# Mutating a helical minibinder against an actinomycete carrier domain

The starting design is an 84-residue helical minibinder that rests its second and third helices on a carrier domain-containing protein from Actinomycetes.

Target sequence: MEDQVRAAWAEVLGHDDFDDDTPFVEAGGHSLKATQVLMRLRRQLGVRLPNRLFFDHPTVRELAVAVERVAATSPRL

Starting design: SEEIIEAVKEVIKKMIEHVGPALSAQLKSTLNEIEQNPDVLDSDEMIRAFLEFLKEALRYQGDSPALQALIQELQSIIDRVDAQ

The predicted pose of the binder on its target:
């Protein structure tokens, strides 16, 4: 899951100059880019991902754990 | 539509004045990107998803009357998008 989240961040941010513990805002993110990351992950995984996941888990590592939990318990889109 | 995008930008400008400094800075960056490239909001799905994200961001700021009014303004724009 971390590799998929990291790839979505790199695609949306346009660079990969961050690690898995870098907060999204520190990597150059903002609210519109956060929305784009969530939309990419929703499409790639075929699951509903609530917006609160990004607010509670603002790093690749934290978000990957949260996304994996939601994907394991949610119907496919 | 161009009218929807203008409404979104106007609500963001209001939000900047009512939220904490971290979210305010992020919203200024967001507004700048929309102004320089309006095509980032080129689909109803993207607009709806972004407005829902902003509503959630406001809920994390608190529950003052000003913040609730902004949440309702965002919802009003979502309703306009859904009515198209």
């Amino acid at each position: 899951m971390e590799d998929q989240v990291r790839a979505a961040w790199a695609e949306v941010l346009g660079h990969d100059d961050f690690d898995d513990d870098t907060p999204f805002v520190e990597a150059g993110g903002h609210s519109l880019k956060a929305t784009q990351v969530l939309m990419r992950l929703r499409r790639q995984l075929g699951v509903r991902l609530p917006n609160r996941l990004f607010f509670d888990h603002p790093t690749v590592r934290e978000l990957a754990v949260a996304v994996e939990r939601v994907a394991a318990t949610s119907p496919r889109l | 539509s161009e009218e929807i995008i203008e409404a979104v930008k106007e609500v963001i400008k209001k939000m900047i004045e009512h939220v904490g400094p971290a979210l305010s800075a992020q919203l200024k960056s967001t507004l700048n990107e929309i102004e320089q490239n309006p095509d980032v909001l080129d689909s109803d799905e993207m607009i709806r998803a972004f407005l829902e994200f902003l509503k959630e961001a406001l809920r994390y700021q608190g529950d003052s009357p000003a913040l609730q009014a902004l949440i309702q303004e965002l919802q009003s724009i979502i309703d306009r998008v859904d009515a198209q």

Binder helix 2 meets the target's Val25 and loop residue His30. Helix 3 runs from the target's Met39 and Arg43, past Ser31 and Leu32, to Asn51, Phe55 and Asp56. All structures and binding outcomes here rest on computation, not measurement.

Each variant is built from and compared with the reference, the best design so far. Residues belong to the binder unless assigned to the target.

## Valine 40 to isoleucine, glutamate 45 to aspartate

All told, this variant is predicted to bind more weakly. Ile40, in a loop, keeps valine's contact with target Leu32. On helix 3, the shorter Asp45 loses the salt bridge to target Arg43 and only grazes target Met39. Either mutation could be responsible.

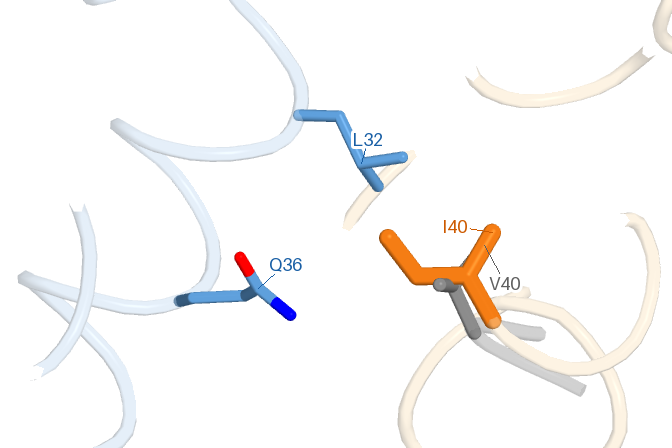
Valine 40 (gray) to isoleucine (orange), with target Leu32 and Gln36 (blue). Here and below, any dashes link polar atoms that lie close in one sampled model; some don't hold up in repeat predictions, and the text doesn't count them.

## Isoleucine 5 to valine, tyrosine 60 to arginine

This pair is classed as affinity-enhancing in the prediction and enters the reference. Position 5, in helix 1, makes no lasting target contact with either side chain. On helix 3, Arg60 still lies against target Phe55 and replaces tyrosine's hydrogen bond to target Asp56 with a salt bridge. Charge pairing is the likelier explanation, although it is not isolated.

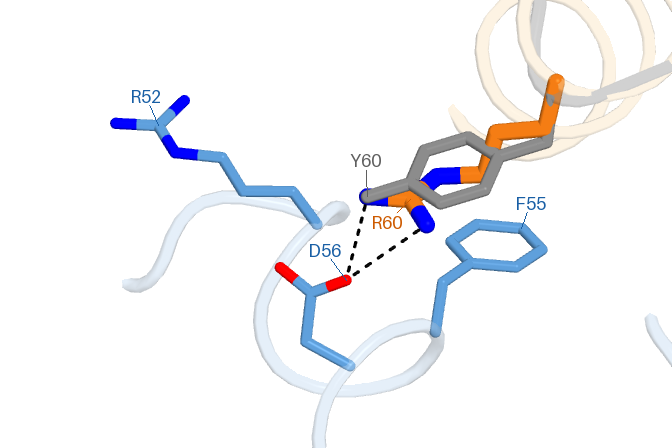
Tyrosine 60 to arginine, with target Arg52, Phe55 and Asp56.

## Glutamate 45 to phenylalanine, arginine 60 to histidine

Against the reference, this variant loses heavily on predicted affinity. Phe45 and His60 keep their respective contacts with target Met39 and Phe55, but the salt bridges to target Arg43 and Asp56 both disappear. Histidine, shorter than arginine and mostly uncharged, is probably a poor partner for the aspartate.

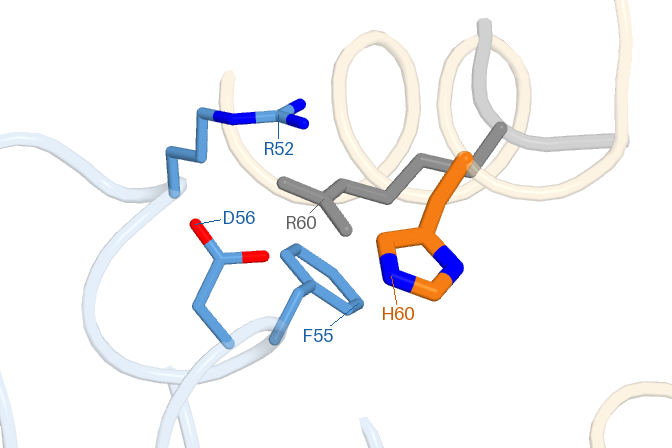
Arginine 60 to histidine, with target Arg52, Phe55 and Asp56.

## Glutamate 45 to alanine, methionine 46 to valine

These mutations leave modelled binding about as it is, and the reference stays. Ala45 gives up the salt bridge and scarcely reaches target Met39. Val46 keeps target Met39 but loses methionine's contacts with target Leu32, Thr35 and Gln36, while Thr30 gains packing against target His30. The Glu45 salt bridge therefore seems dispensable.

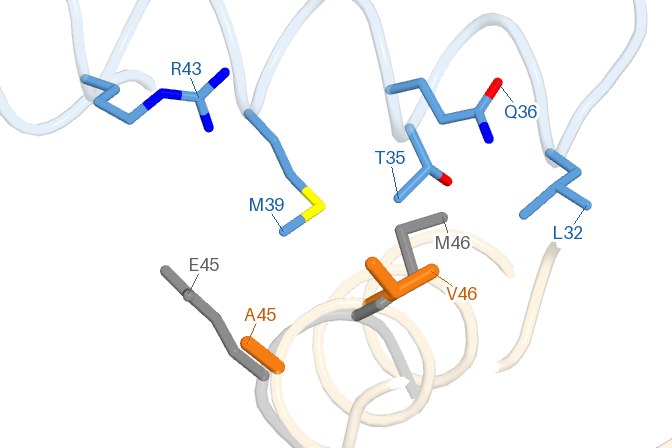
Methionine 46 to valine and glutamate 45 to alanine, with target Leu32, Thr35, Gln36, Met39 and Arg43.

## Glutamate 45 to isoleucine, phenylalanine 50 to leucine

Overall, this variant is expected to bind much like the reference and is not retained. Ile45 forms no salt bridge and merely brushes target Met39. Leu50, on helix 3, keeps target Leu32 but loses the ring's contacts with target Ser31 and Thr35. A smaller hydrophobic side chain apparently suffices here.

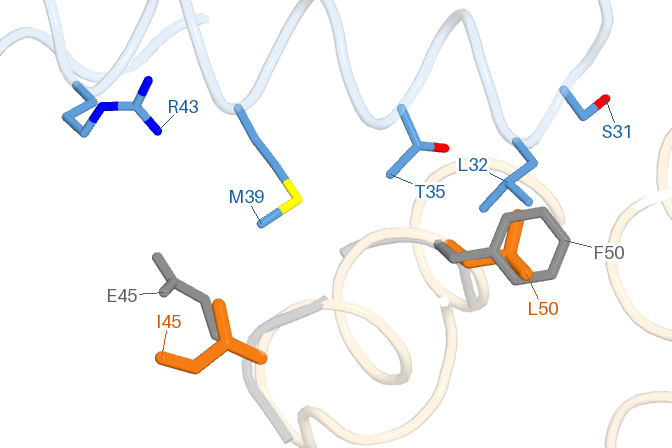
Phenylalanine 50 to leucine and glutamate 45 to isoleucine, with target Ser31, Leu32, Thr35, Met39 and Arg43.

## Glutamate 56 to lysine, arginine 60 to tryptophan

The prediction classes this pair as strongly affinity-reducing. In the reference, Glu56 on helix 3 lies against target Asn51 and Phe55, and Arg60 pairs with target Asp56. The variant cannot be placed reliably on the target, so its contacts are unknown. Charge reversal near target Arg52 and the loss of arginine are both plausible causes.

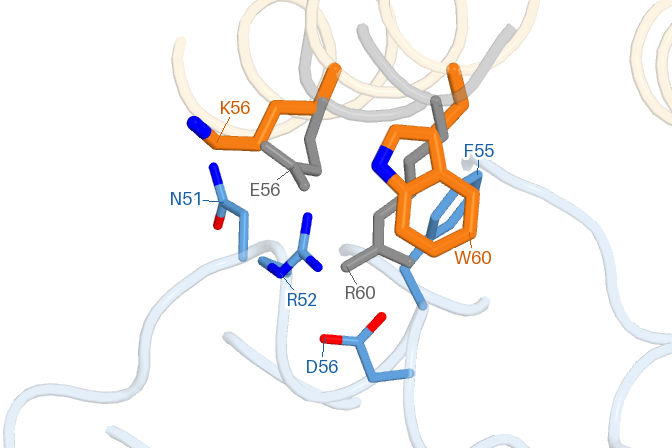
Arginine 60 to tryptophan and glutamate 56 to lysine, with target Asn51, Arg52, Phe55 and Asp56.

## Glutamate 45 to tyrosine, alanine 57 to glutamine

Set beside the reference, this variant loses on computed affinity. Tyr45 keeps target Met39 but lacks the salt bridge. Gln57, on helix 3, preserves alanine's contact with target Phe55 and adds a hydrogen bond to target Ser31. Added bulk at either site may be costly, but the contacts do not settle this.

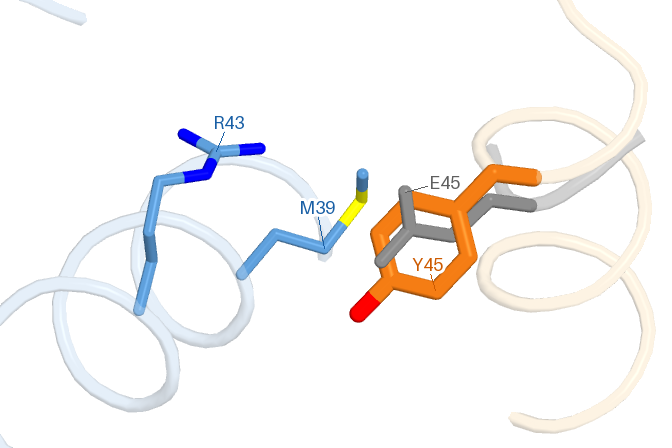
Glutamate 45 to tyrosine, with target Met39 and Arg43.

## Glutamate 33 to isoleucine

The predicted effect of this mutation is to weaken binding. Ile33, on helix 2, touches target His30 as glutamate does, yet Ser29 loses that histidine and Phe50 loses target Thr35. A branched, nonpolar side chain may unsettle the fit around this polar loop residue.

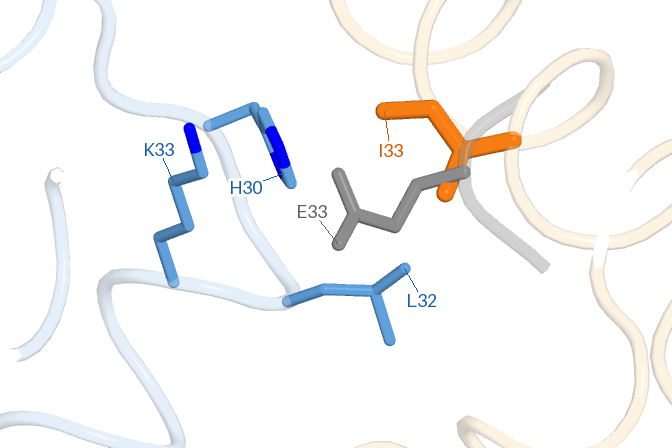
Glutamate 33 to isoleucine, with target His30, Leu32 and Lys33.

## Methionine 46 to glutamine, phenylalanine 50 to methionine

Taken together, these mutations are predicted to make binding far weaker. Gln46 retains only target Met39, and Met50 only target Leu32. Val46 and Leu50 shed the same contacts in separate variants without evident cost. The difference may lie in trimming both sites at once, or in placing polar glutamine on a largely hydrophobic patch.

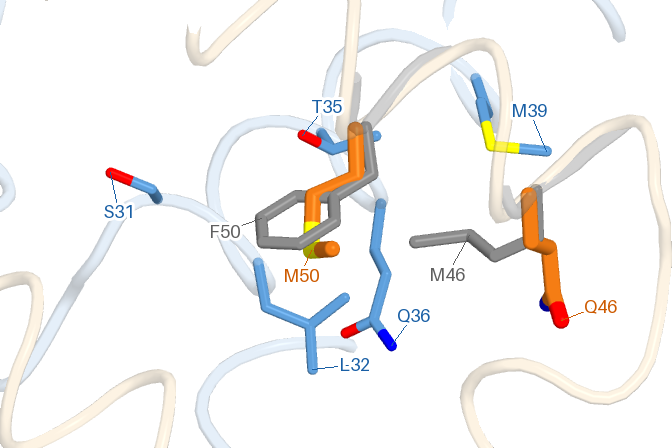
Methionine 46 to glutamine and phenylalanine 50 to methionine, with target Ser31, Leu32, Thr35, Gln36 and Met39.

## Aspartate 44 to serine, glutamate 56 to aspartate

This pair is computed to be affinity-enhancing, and both mutations are carried forward. Position 44, on helix 3, has no persistent target contact before or after. Asp56 keeps glutamate's packing against target Asn51 and Phe55 and adds a hydrogen bond to that asparagine, while Thr30 gains packing on target His30. The shorter acid may position its carboxylate better, though Ser44 could contribute indirectly.

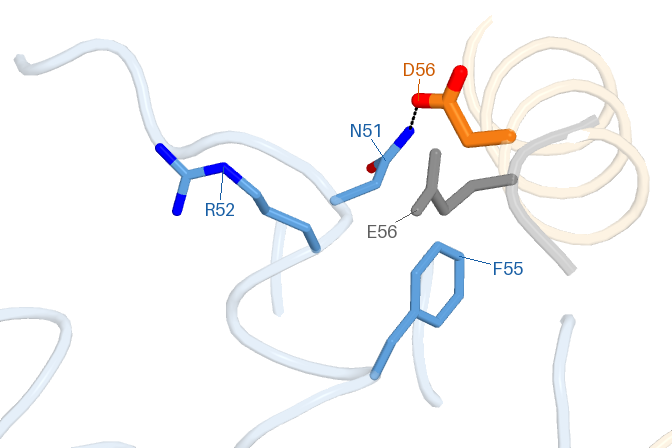
Glutamate 56 to aspartate, with target Asn51, Arg52 and Phe55.

## Threonine 30 to asparagine, phenylalanine 53 to leucine

This variant falls far behind the reference in predicted affinity. On helix 2, Asn30 keeps the hydrogen bond to target His30 but stops packing against it, and its backbone partner shifts from target Ser31 to Leu32. On helix 3, Leu53 keeps target Ser31, Ala34, Asn51 and Phe55 but exchanges Leu38 for Thr35. Gln26 gains contacts, whereas Glu33 leaves target His30 and Asp56 stops packing on target Asn51. Leucine may underfill the ring's site, but asparagine could share the blame.

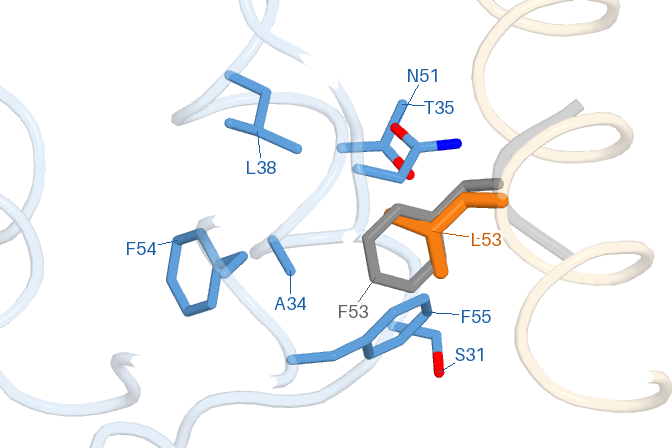
Phenylalanine 53 to leucine, with target Ser31, Ala34, Thr35, Leu38, Asn51 and Phe55.

## Threonine 30 to isoleucine, arginine 60 to tyrosine

In the model, these mutations weaken binding. Ile30 lies against target His30, Ser31 and Leu32 but lacks threonine's hydrogen-bonding hydroxyl. Tyr60 keeps target Phe55, with a hydrogen bond to target Asp56 replacing the salt bridge. Gln26 moves from target Val25 to His30 and Ser31, and Ser29 loses target His30. Weaker polar interactions at both mutated sites could explain the decline.

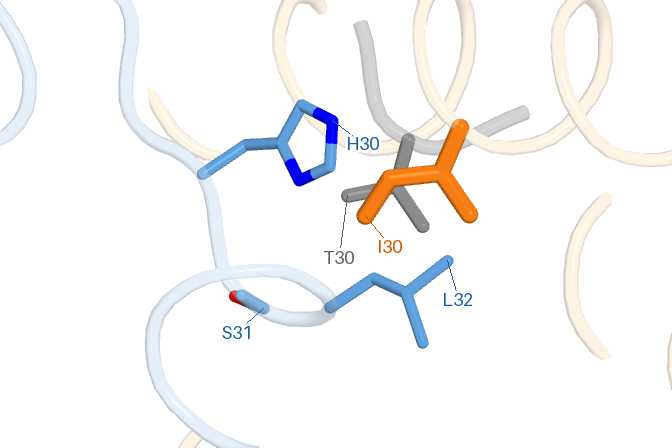
Threonine 30 to isoleucine, with target His30, Ser31 and Leu32.

## Aspartate 56 to asparagine, arginine 60 to glutamine

All told, this variant is expected to bind much more weakly. Asn56 keeps target Phe55 but loses target Asn51, and Gln60 no longer holds either target Phe55 or Asp56. Neutral amides appear to be poor substitutes for these charges, although their separate costs are unknown.

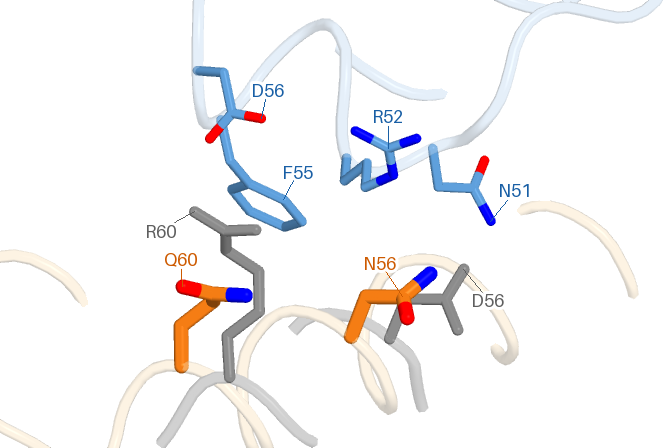
Aspartate 56 to asparagine and arginine 60 to glutamine, with target Asn51, Arg52, Phe55 and Asp56.

## Serine 29 to aspartate

This mutation is classed as roughly affinity-neutral in the prediction and is not kept. Asp29, on helix 2, rests against target His30 just as serine does. Its charge finds no new partner, which may explain the tie.

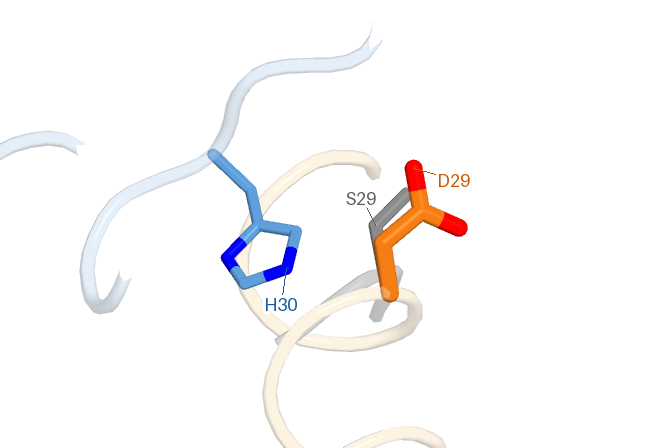
Serine 29 to aspartate, with target His30.

## Threonine 30 to serine

Against the reference, the Ser30 variant wins on predicted affinity and replaces it. Serine gives up packing on target His30, keeps the hydrogen bonds to that histidine and to the backbone of target Ser31, and adds one to the backbone of target Leu32. Gln26 gains target His30 and a hydrogen bond to target Ser31, and Glu33 gains target Leu32. Removing the methyl group probably lets the hydroxyl settle closer to the target backbone.

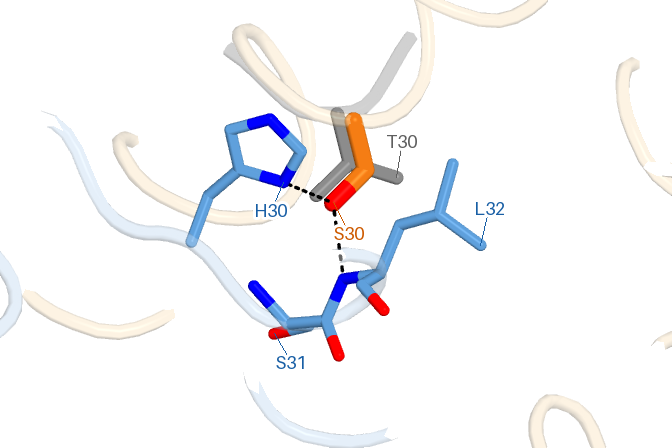
Threonine 30 to serine, with target His30, Ser31 and Leu32.

## Leucine 23 to isoleucine, phenylalanine 53 to glutamate

The computed effect of this pair is to weaken binding sharply. On helix 2, Ile23 loses leucine's faint contact with target Ser31. Glu53 exchanges all of the ring's packing for a hydrogen bond to target Thr35. Although Met46 gains target Leu32, Asp56 stops packing on target Asn51 and Phe55, and Ala57 also loses that phenylalanine. Putting a charge in a largely hydrophobic site is the likelier cause.

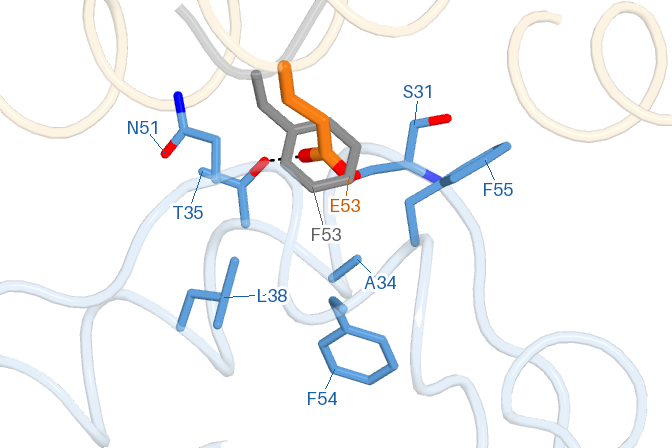
Phenylalanine 53 to glutamate, with target Ser31, Ala34, Thr35, Leu38, Asn51 and Phe55.

## The resulting design and the target's preferences

The best design combines isoleucine 5 to valine, threonine 30 to serine, aspartate 44 to serine, glutamate 56 to aspartate and tyrosine 60 to arginine. It is predicted to bind far more strongly than the starting design, with a confidently modelled interface.

Final design: SEEIVEAVKEVIKKMIEHVGPALSAQLKSSLNEIEQNPDVLDSSEMIRAFLEFLKDALRRQGDSPALQALIQELQSIIDRVDAQ

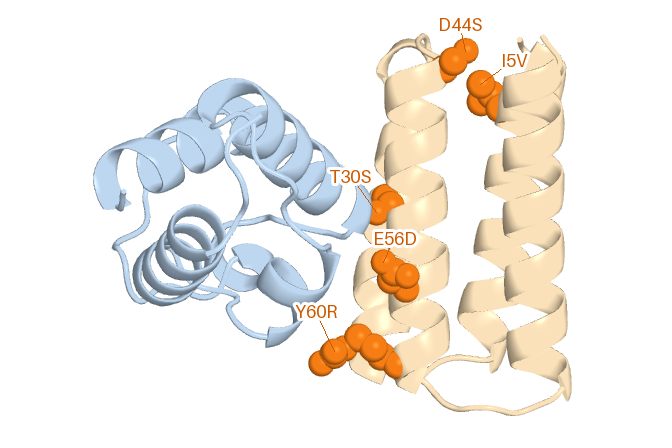
The final complex, with the target pale blue, the binder pale orange and the side chains that differ from the start as orange spheres.

The predictions favor a hydrophobic center with polar anchors on either side. In the center, Phe53 lies against target Ser31, Ala34, Leu38, Asn51 and Phe55, while positions 46 and 50 appear to tolerate smaller hydrophobic residues one at a time. On one side, Asp56 hydrogen-bonds to target Asn51, and Arg60 spans target Phe55 and Asp56. On the other, the small hydroxyl side chain of Ser30 engages target His30 and the adjoining backbone, with glutamate preferred to isoleucine at position 33. Position 29 accepts serine or aspartate, and position 45 does not seem to need its salt bridge.

The predictions argue against replacing the ring at 53, removing the charges at 56 and 60, enlarging position 30, or combining glutamine at 46 with methionine at 50. These cautions come from paired mutations, so the cost of each individual change remains an inference.